# Changing a minibinder against 7,8-dihydroneopterin aldolase

The target, 7,8-dihydroneopterin aldolase from Bacteroidota: MGLIAIEGLQFYGHHGYYKEEKVLGGQYIVDIYIERDTSKAEVSDHLSDTLNYEDVYKLVKTEMEVHSNLIENVARRVLDKIKGAYKVDHIKVRLSKLNPPLKGTVESVYVELED

The starting binder, 67 residues long: GEKTIEELLDEIKELMEEGYEIAKQSEEFWKLNRELYKVLRESDDASAEDVEYLIEQIEKFKEAAAQ

Here is the predicted structure of the unmutated complex.
Amino acid sequence: MGLIAIEGLQFYGHHGYYKEEKVLGGQYIVDIYIERDTSKAEVSDHLSDTLNYEDVYKLVKTEMEVHSNLIENVARRVLDKIKGAYKVDHIKVRLSKLNPPLKGTVESVYVELED
Amino acid sequence: GEKTIEELLDEIKELMEEGYEIAKQSEEFWKLNRELYKVLRESDDASAEDVEYLIEQIEKFKEAAAQ
């Protein structure tokens, strides 16, 4: 059993409820943590025996390009898409919205979903 | 025909995505982004002149960042 992590995936997106968010957009960070059996890839050294990071990135990118009002909705789509494409024992997805348009100074807000 | 406010706002959306691709780690880009947020949030009905001015600022930023 191993942990595969893909951290710091950067996207520019237009998620959010407010007009300025939909028009101007902002920066999002996706972090993904997947627990699965890595024993075959550990021995075989074949790309086909592991989770292909490029394919995961493409799945995430596709979902990040679909507008949502709430980051929870985006994070759920990302988690579900990955879980549907790969056999995982546990998956955690963190979606962070940087510099959100709130009163006061806030560096980020995030949601973290697990299955 | 002449560009509508909606078409100009769509242009801003595209220009911001392009600016991000060119200079995503630039403090100047994020400073510009925050300034545009303030203008749009404070304006219930953004005028065409205001939106066109913002487009010019994004385009100037992109030209400078591509050098």

The target site includes a helical stretch carrying K19, E20, V23 and L24, strand residues Y12 and Q27, and loop residues H14, G25 and P101. The binder faces this mixture of nonpolar and polar groups with its first two helices. Every structure and outcome here comes from computation, not experiment. Each mutant is made from the running best, initially the starting design.

## Mutant 1: E to H at position 17, R to Y at position 41

Binder E17, in helix 1, touches target Y12 and hydrogen-bonds to target H14. Binder R41, in helix 2, lies against target E20. Versus the running best, this pair is predicted to bind far worse and is dropped. No reliable pose emerges. Losing a hydrogen bond or a favorable charge pairing could contribute, but neither change is isolated.

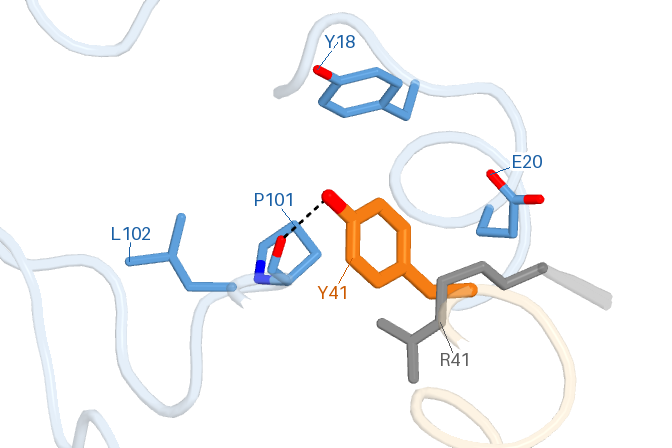
R to Y at position 41, with the old side chain gray, the new one orange, and target Y18, E20, P101 and L102 blue. Here and below, any dashes link polar atoms that lie close in one sampled model; a bond that most other predictions lack is treated as absent in the text.

## Mutant 2: K to H at position 13, Y to V at position 37

Binder K13, in helix 1, touches target H14. Binder Y37, in helix 2, spans target E20, E21, L24, G25 and P101 and hydrogen-bonds to the G25 backbone. The short version for this pair: likely better binding, so both changes are kept.

Binder H13 hydrogen-bonds to target H14 and reaches V23, while binder V37 retains target E20 and L24. Binder N33 and R41 gain bonds to the backbones of target L24 and L102, respectively. The smaller valine may let helix 2 settle closer, though either change could be responsible.

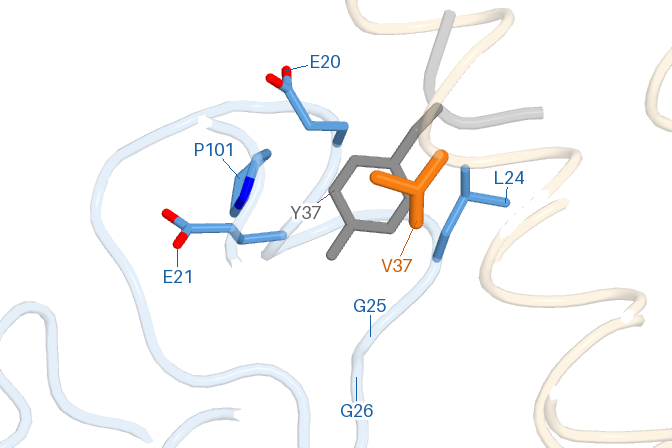
Y to V at position 37, beside target E20, L24, G25 and P101.

## Mutant 3: H to V at position 13

Binder H13 bonds to target H14 and rests against target V23. Against the target, the valine mutant is predicted to perform far worse than the running best and is discarded. It has no dependable pose. Valine's side chain cannot hydrogen-bond and may lack the reach of histidine or lysine.

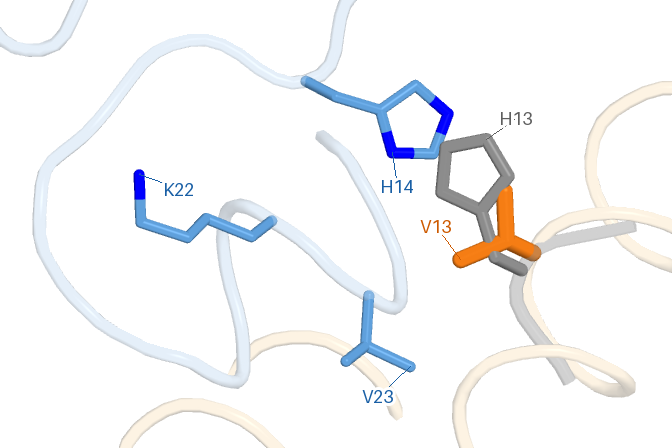
H to V at position 13, overlaid on the earlier pose near target H14, K22 and V23.

## Mutant 4: K to G at position 24

Binder K24, in the loop after helix 1, makes no lasting target contact. Following this change, the binder is expected to bind much more strongly, and glycine is carried forward.

Binder E17 regains target Y12 and binder R41 regains target E20, while binder D44 loses its backbone bond to target K19. These shifts hardly explain so large a gain. Glycine may permit a turn that positions the helices better.

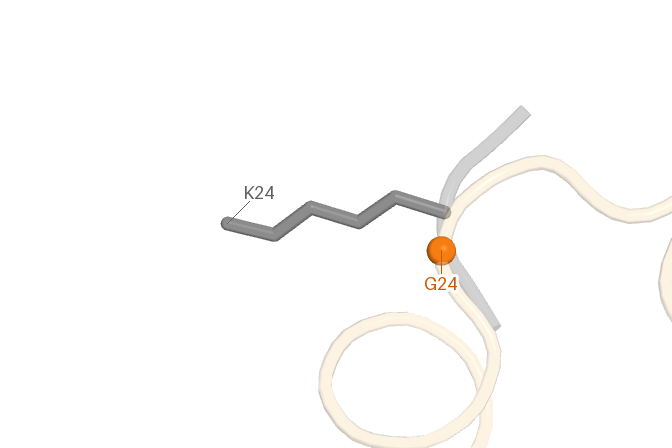
K to G at position 24, with no target residue close enough to draw.

## Mutant 5: L to F at position 9, H to K at position 13

In helix 1, binder L9 and H13 both touch target V23, and H13 bonds to target H14. Here is the call for this pair: predicted binding is about flat, so the running best stands. Binder F9 adds target K19, while binder K13 merely touches target H14. The effects may cancel, or both may be small.

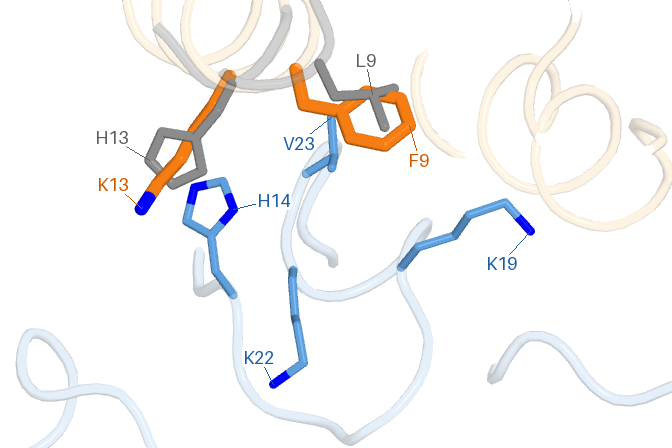
L to F at position 9 and H to K at position 13, near target H14, K19, K22 and V23.

## Mutant 6: R to Y at position 34, L to Q at position 40

In helix 2, binder R34 touches target N99, and binder L40 nestles among target K19, E20, V23 and L24. Versus the running best, this mutant is computed to bind far worse and is set aside. Its placement is uncertain. A polar amide plausibly suits the nonpolar target V23 and L24 poorly, but the tyrosine may also contribute.

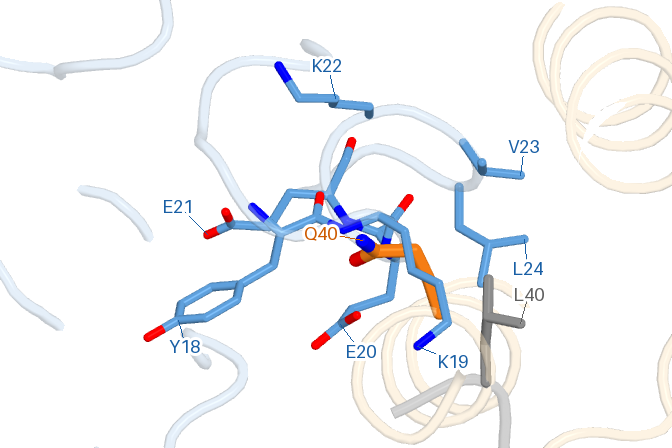
L to Q at position 40, overlaid on the earlier pose near target K19, E20, V23 and L24.

## Mutant 7: S to D at position 43

Binder S43, in the loop after helix 2, has no consistent target partner. The short version for aspartate: likely no change, and it is not kept. Binder D43 only grazes target K19, while binder L40 gains a backbone bond to that lysine. Such a glancing charge pair probably adds little in water.

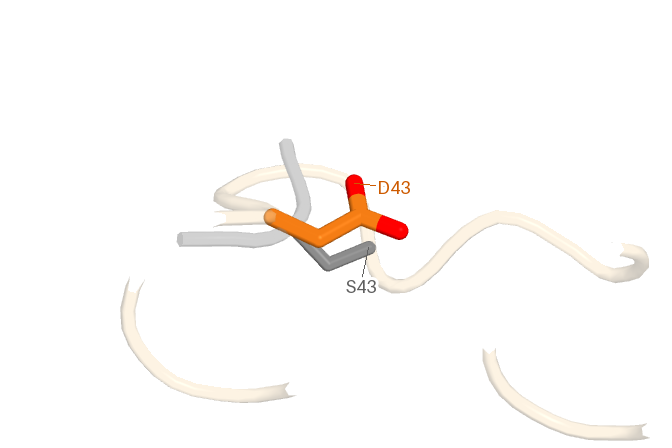
S to D at position 43, with no target residue near enough to show.

## Mutant 8: H to K at position 13, V to Y at position 37

Both positions return to their starting residues. Binder H13 currently meets target H14 and V23, and binder V37 meets target E20 and L24. Against the target, this mutant is modelled to perform worse than the running best and is dropped.

Tyrosine recovers its broad contacts, while lysine lacks the bond to target H14. More contact is thus no guarantee of improvement. Since mutant 5 tolerates lysine, tyrosine may be the liability, although phenylalanine could have compensated there.

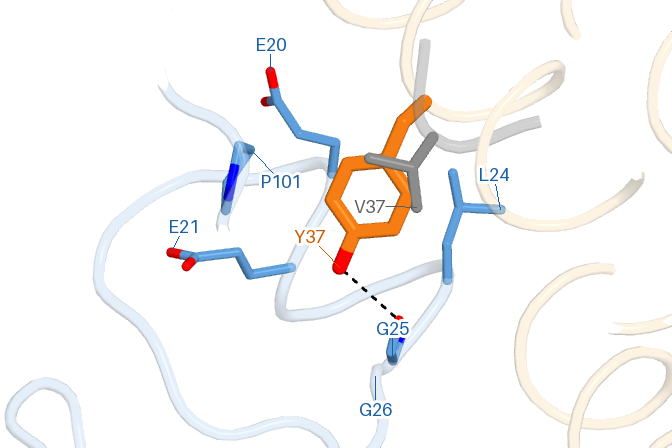
V to Y at position 37, beside target E20, E21, L24, G25 and P101.

## Mutant 9: L to I at position 36

Binder L36, in helix 2, presses against target L24. Following the change to isoleucine, the binder is predicted to bind far more weakly, so leucine stays. No trustworthy pose shows why. Isoleucine has the same size but branches nearer the backbone, which may disturb the helix or its fit.

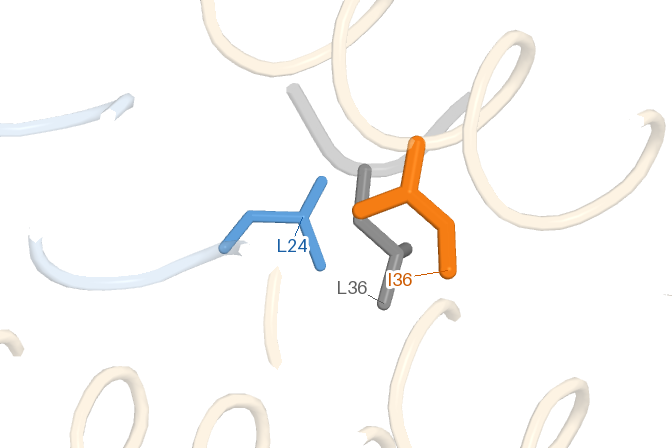
L to I at position 36, next to target L24.

## Mutant 10: W to Q at position 30

Binder W30, in helix 2, covers target Y12, G26 and Q27. Here is the call for glutamine: predicted binding is sharply down, and tryptophan remains.

Binder Q30 hydrogen-bonds to target Q27 and N99 but leaves Y12 and G26, and binder H13 loses its bond to target H14. The new polar contacts apparently cannot replace a broad aromatic surface, perhaps because they compete with water.

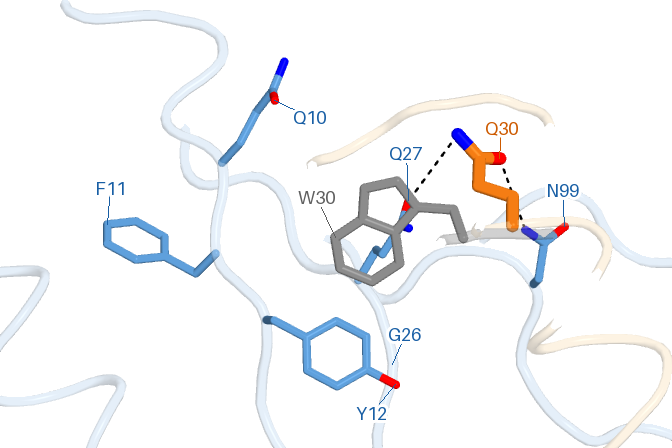
W to Q at position 30, among target Y12, G26, Q27 and N99.

## Mutant 11: A to I at position 46

Binder A46, in the loop after helix 2, just brushes target K19. Versus the running best, the isoleucine mutant is expected to bind far worse and is rejected. No clear pose results, so crowding or distortion of the loop is only a guess.

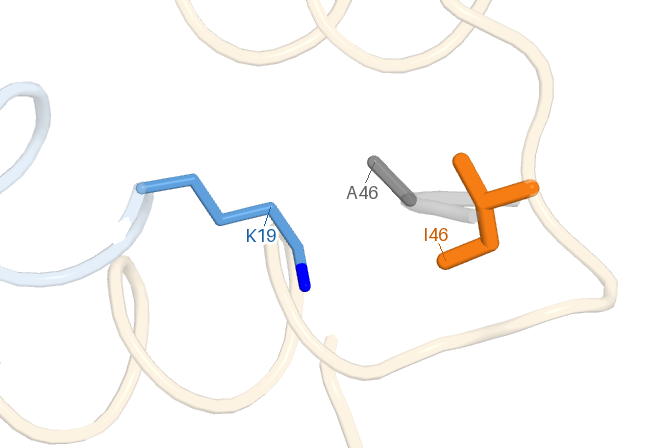
A to I at position 46, overlaid on the earlier pose beside target K19.

## Mutant 12: S to N at position 43

Binder loop residue S43 still lacks a stable target contact. The short version for asparagine: likely worse binding, so serine stays. Asparagine finds no partner either, while binder L40 loses target V23 and binder L54 loses target L24. The effect seems indirect, and size alone cannot explain it, since aspartate is tolerated.

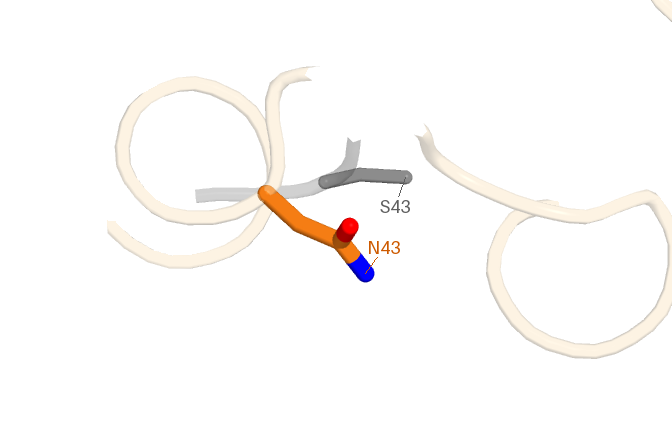
S to N at position 43, with no target residue within drawing range.

## Mutant 13: I to M at position 12, F to D at position 29

Binder I12, in helix 1, touches target V23, and binder F29, in helix 2, touches target Y12. Against the target, this mutant is predicted to perform far worse than the running best and is discarded. It cannot be placed reliably. Exchanging an aromatic ring for a charge may be costly, but methionine's share is unknown.

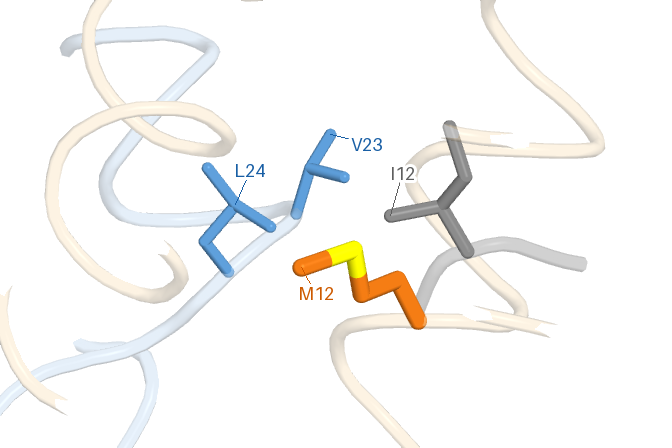
I to M at position 12, overlaid on the earlier pose near target V23 and L24.

## Mutant 14: F to W at position 29, V to R at position 37

Binder F29 meets target Y12, and binder V37 meets target E20 and L24. Following these changes, the binder is computed to bind much more weakly, and neither is kept. Tryptophan retains target Y12, but arginine touches only target L24, forming no salt bridge with E20. Either larger side chain might displace helix 2, consistent with binder R34 losing target N99.

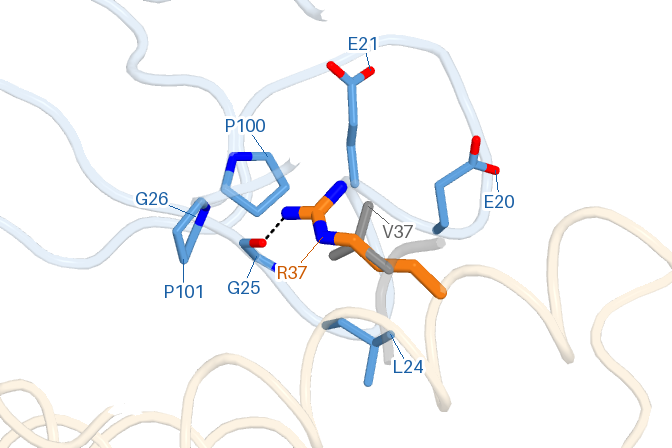
V to R at position 37, beside target E20, E21, L24 and P101.

## Mutant 15: S to T at position 26, N to Q at position 33

Binder loop residue S26 has no regular target contact. Binder N33, in helix 2, hydrogen-bonds to the backbone of target L24 and G25. Here is the call for this pair: modelled binding is down, so both are dropped. Binder Q33 keeps the bond to target G25 but loses that to L24. Its extra length may spoil the geometry, although threonine could act indirectly.

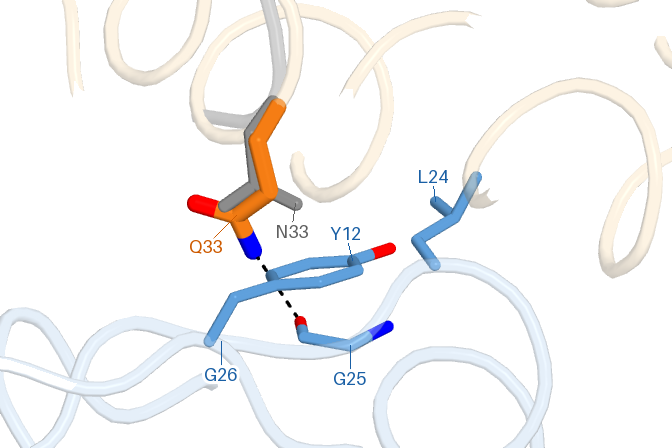
N to Q at position 33, near target Y12, L24, G25 and G26.

## Mutant 16: E to I at position 17, R to M at position 41

Binder E17 touches target Y12 and bonds to target H14. Binder R41 touches target E20 and P101 and bonds to the target L102 backbone. Versus the running best, this pair is predicted to bind better, and both changes are kept.

Binder I17 only skims target Y12 and H14, while binder M41 lies against target E20, P101 and L102. Binder H13 trades its bond to target H14 for bonds to the target K22 and V23 backbone. Methionine may suit the nonpolar proline and leucine, but the two changes cannot be separated.

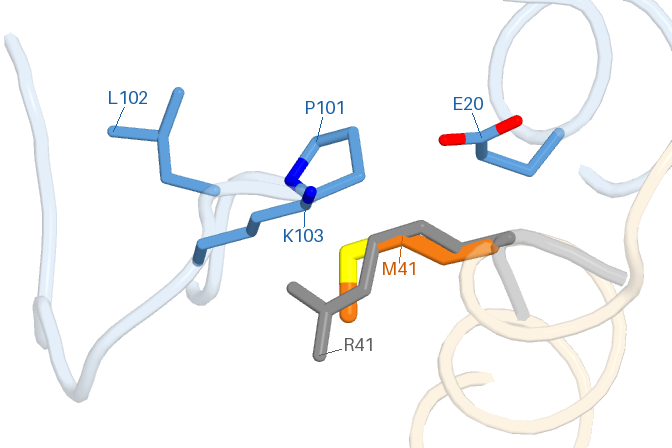
R to M at position 41, beside target E20, P101, L102 and K103.

## The final design

Mutant 16 is the overall best and is predicted to bind far better than the start. It carries H13, I17, G24, V37 and M41.

Its sequence: GEKTIEELLDEIHELMIEGYEIAGQSEEFWKLNRELVKVLMESDDASAEDVEYLIEQIEKFKEAAAQ

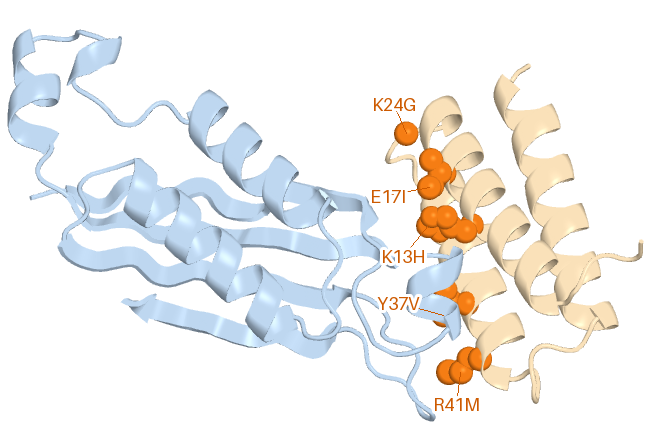
The final complex, with the target pale blue, the binder pale orange, and side chains that differ from the start as orange spheres.

## What this target wants from a binder

The predictions favor closely fitted nonpolar side chains over target V23 and L24, supplied by binder L9, I12, M16, L36, V37, L40 and L54. Around target Y12 they favor aromatic rings, supplied by binder Y20, F29 and W30. Of these residues, only L36 and W30 are tested individually.

Polar contacts come from binder H13 and N33, which reach the target backbone. Glycine is strongly favored at binder position 24 despite lacking a steady target contact, and binder I17 and M41 are favored as a pair.

In the binder, the predictions argue against valine at 13, glutamine at 30, isoleucine at 36 or 46, and asparagine at 43. Less certainly, because the evidence comes from paired changes, they discourage a charge at 29, a longer amide at 33, bulk at 37 and a polar side chain at 40.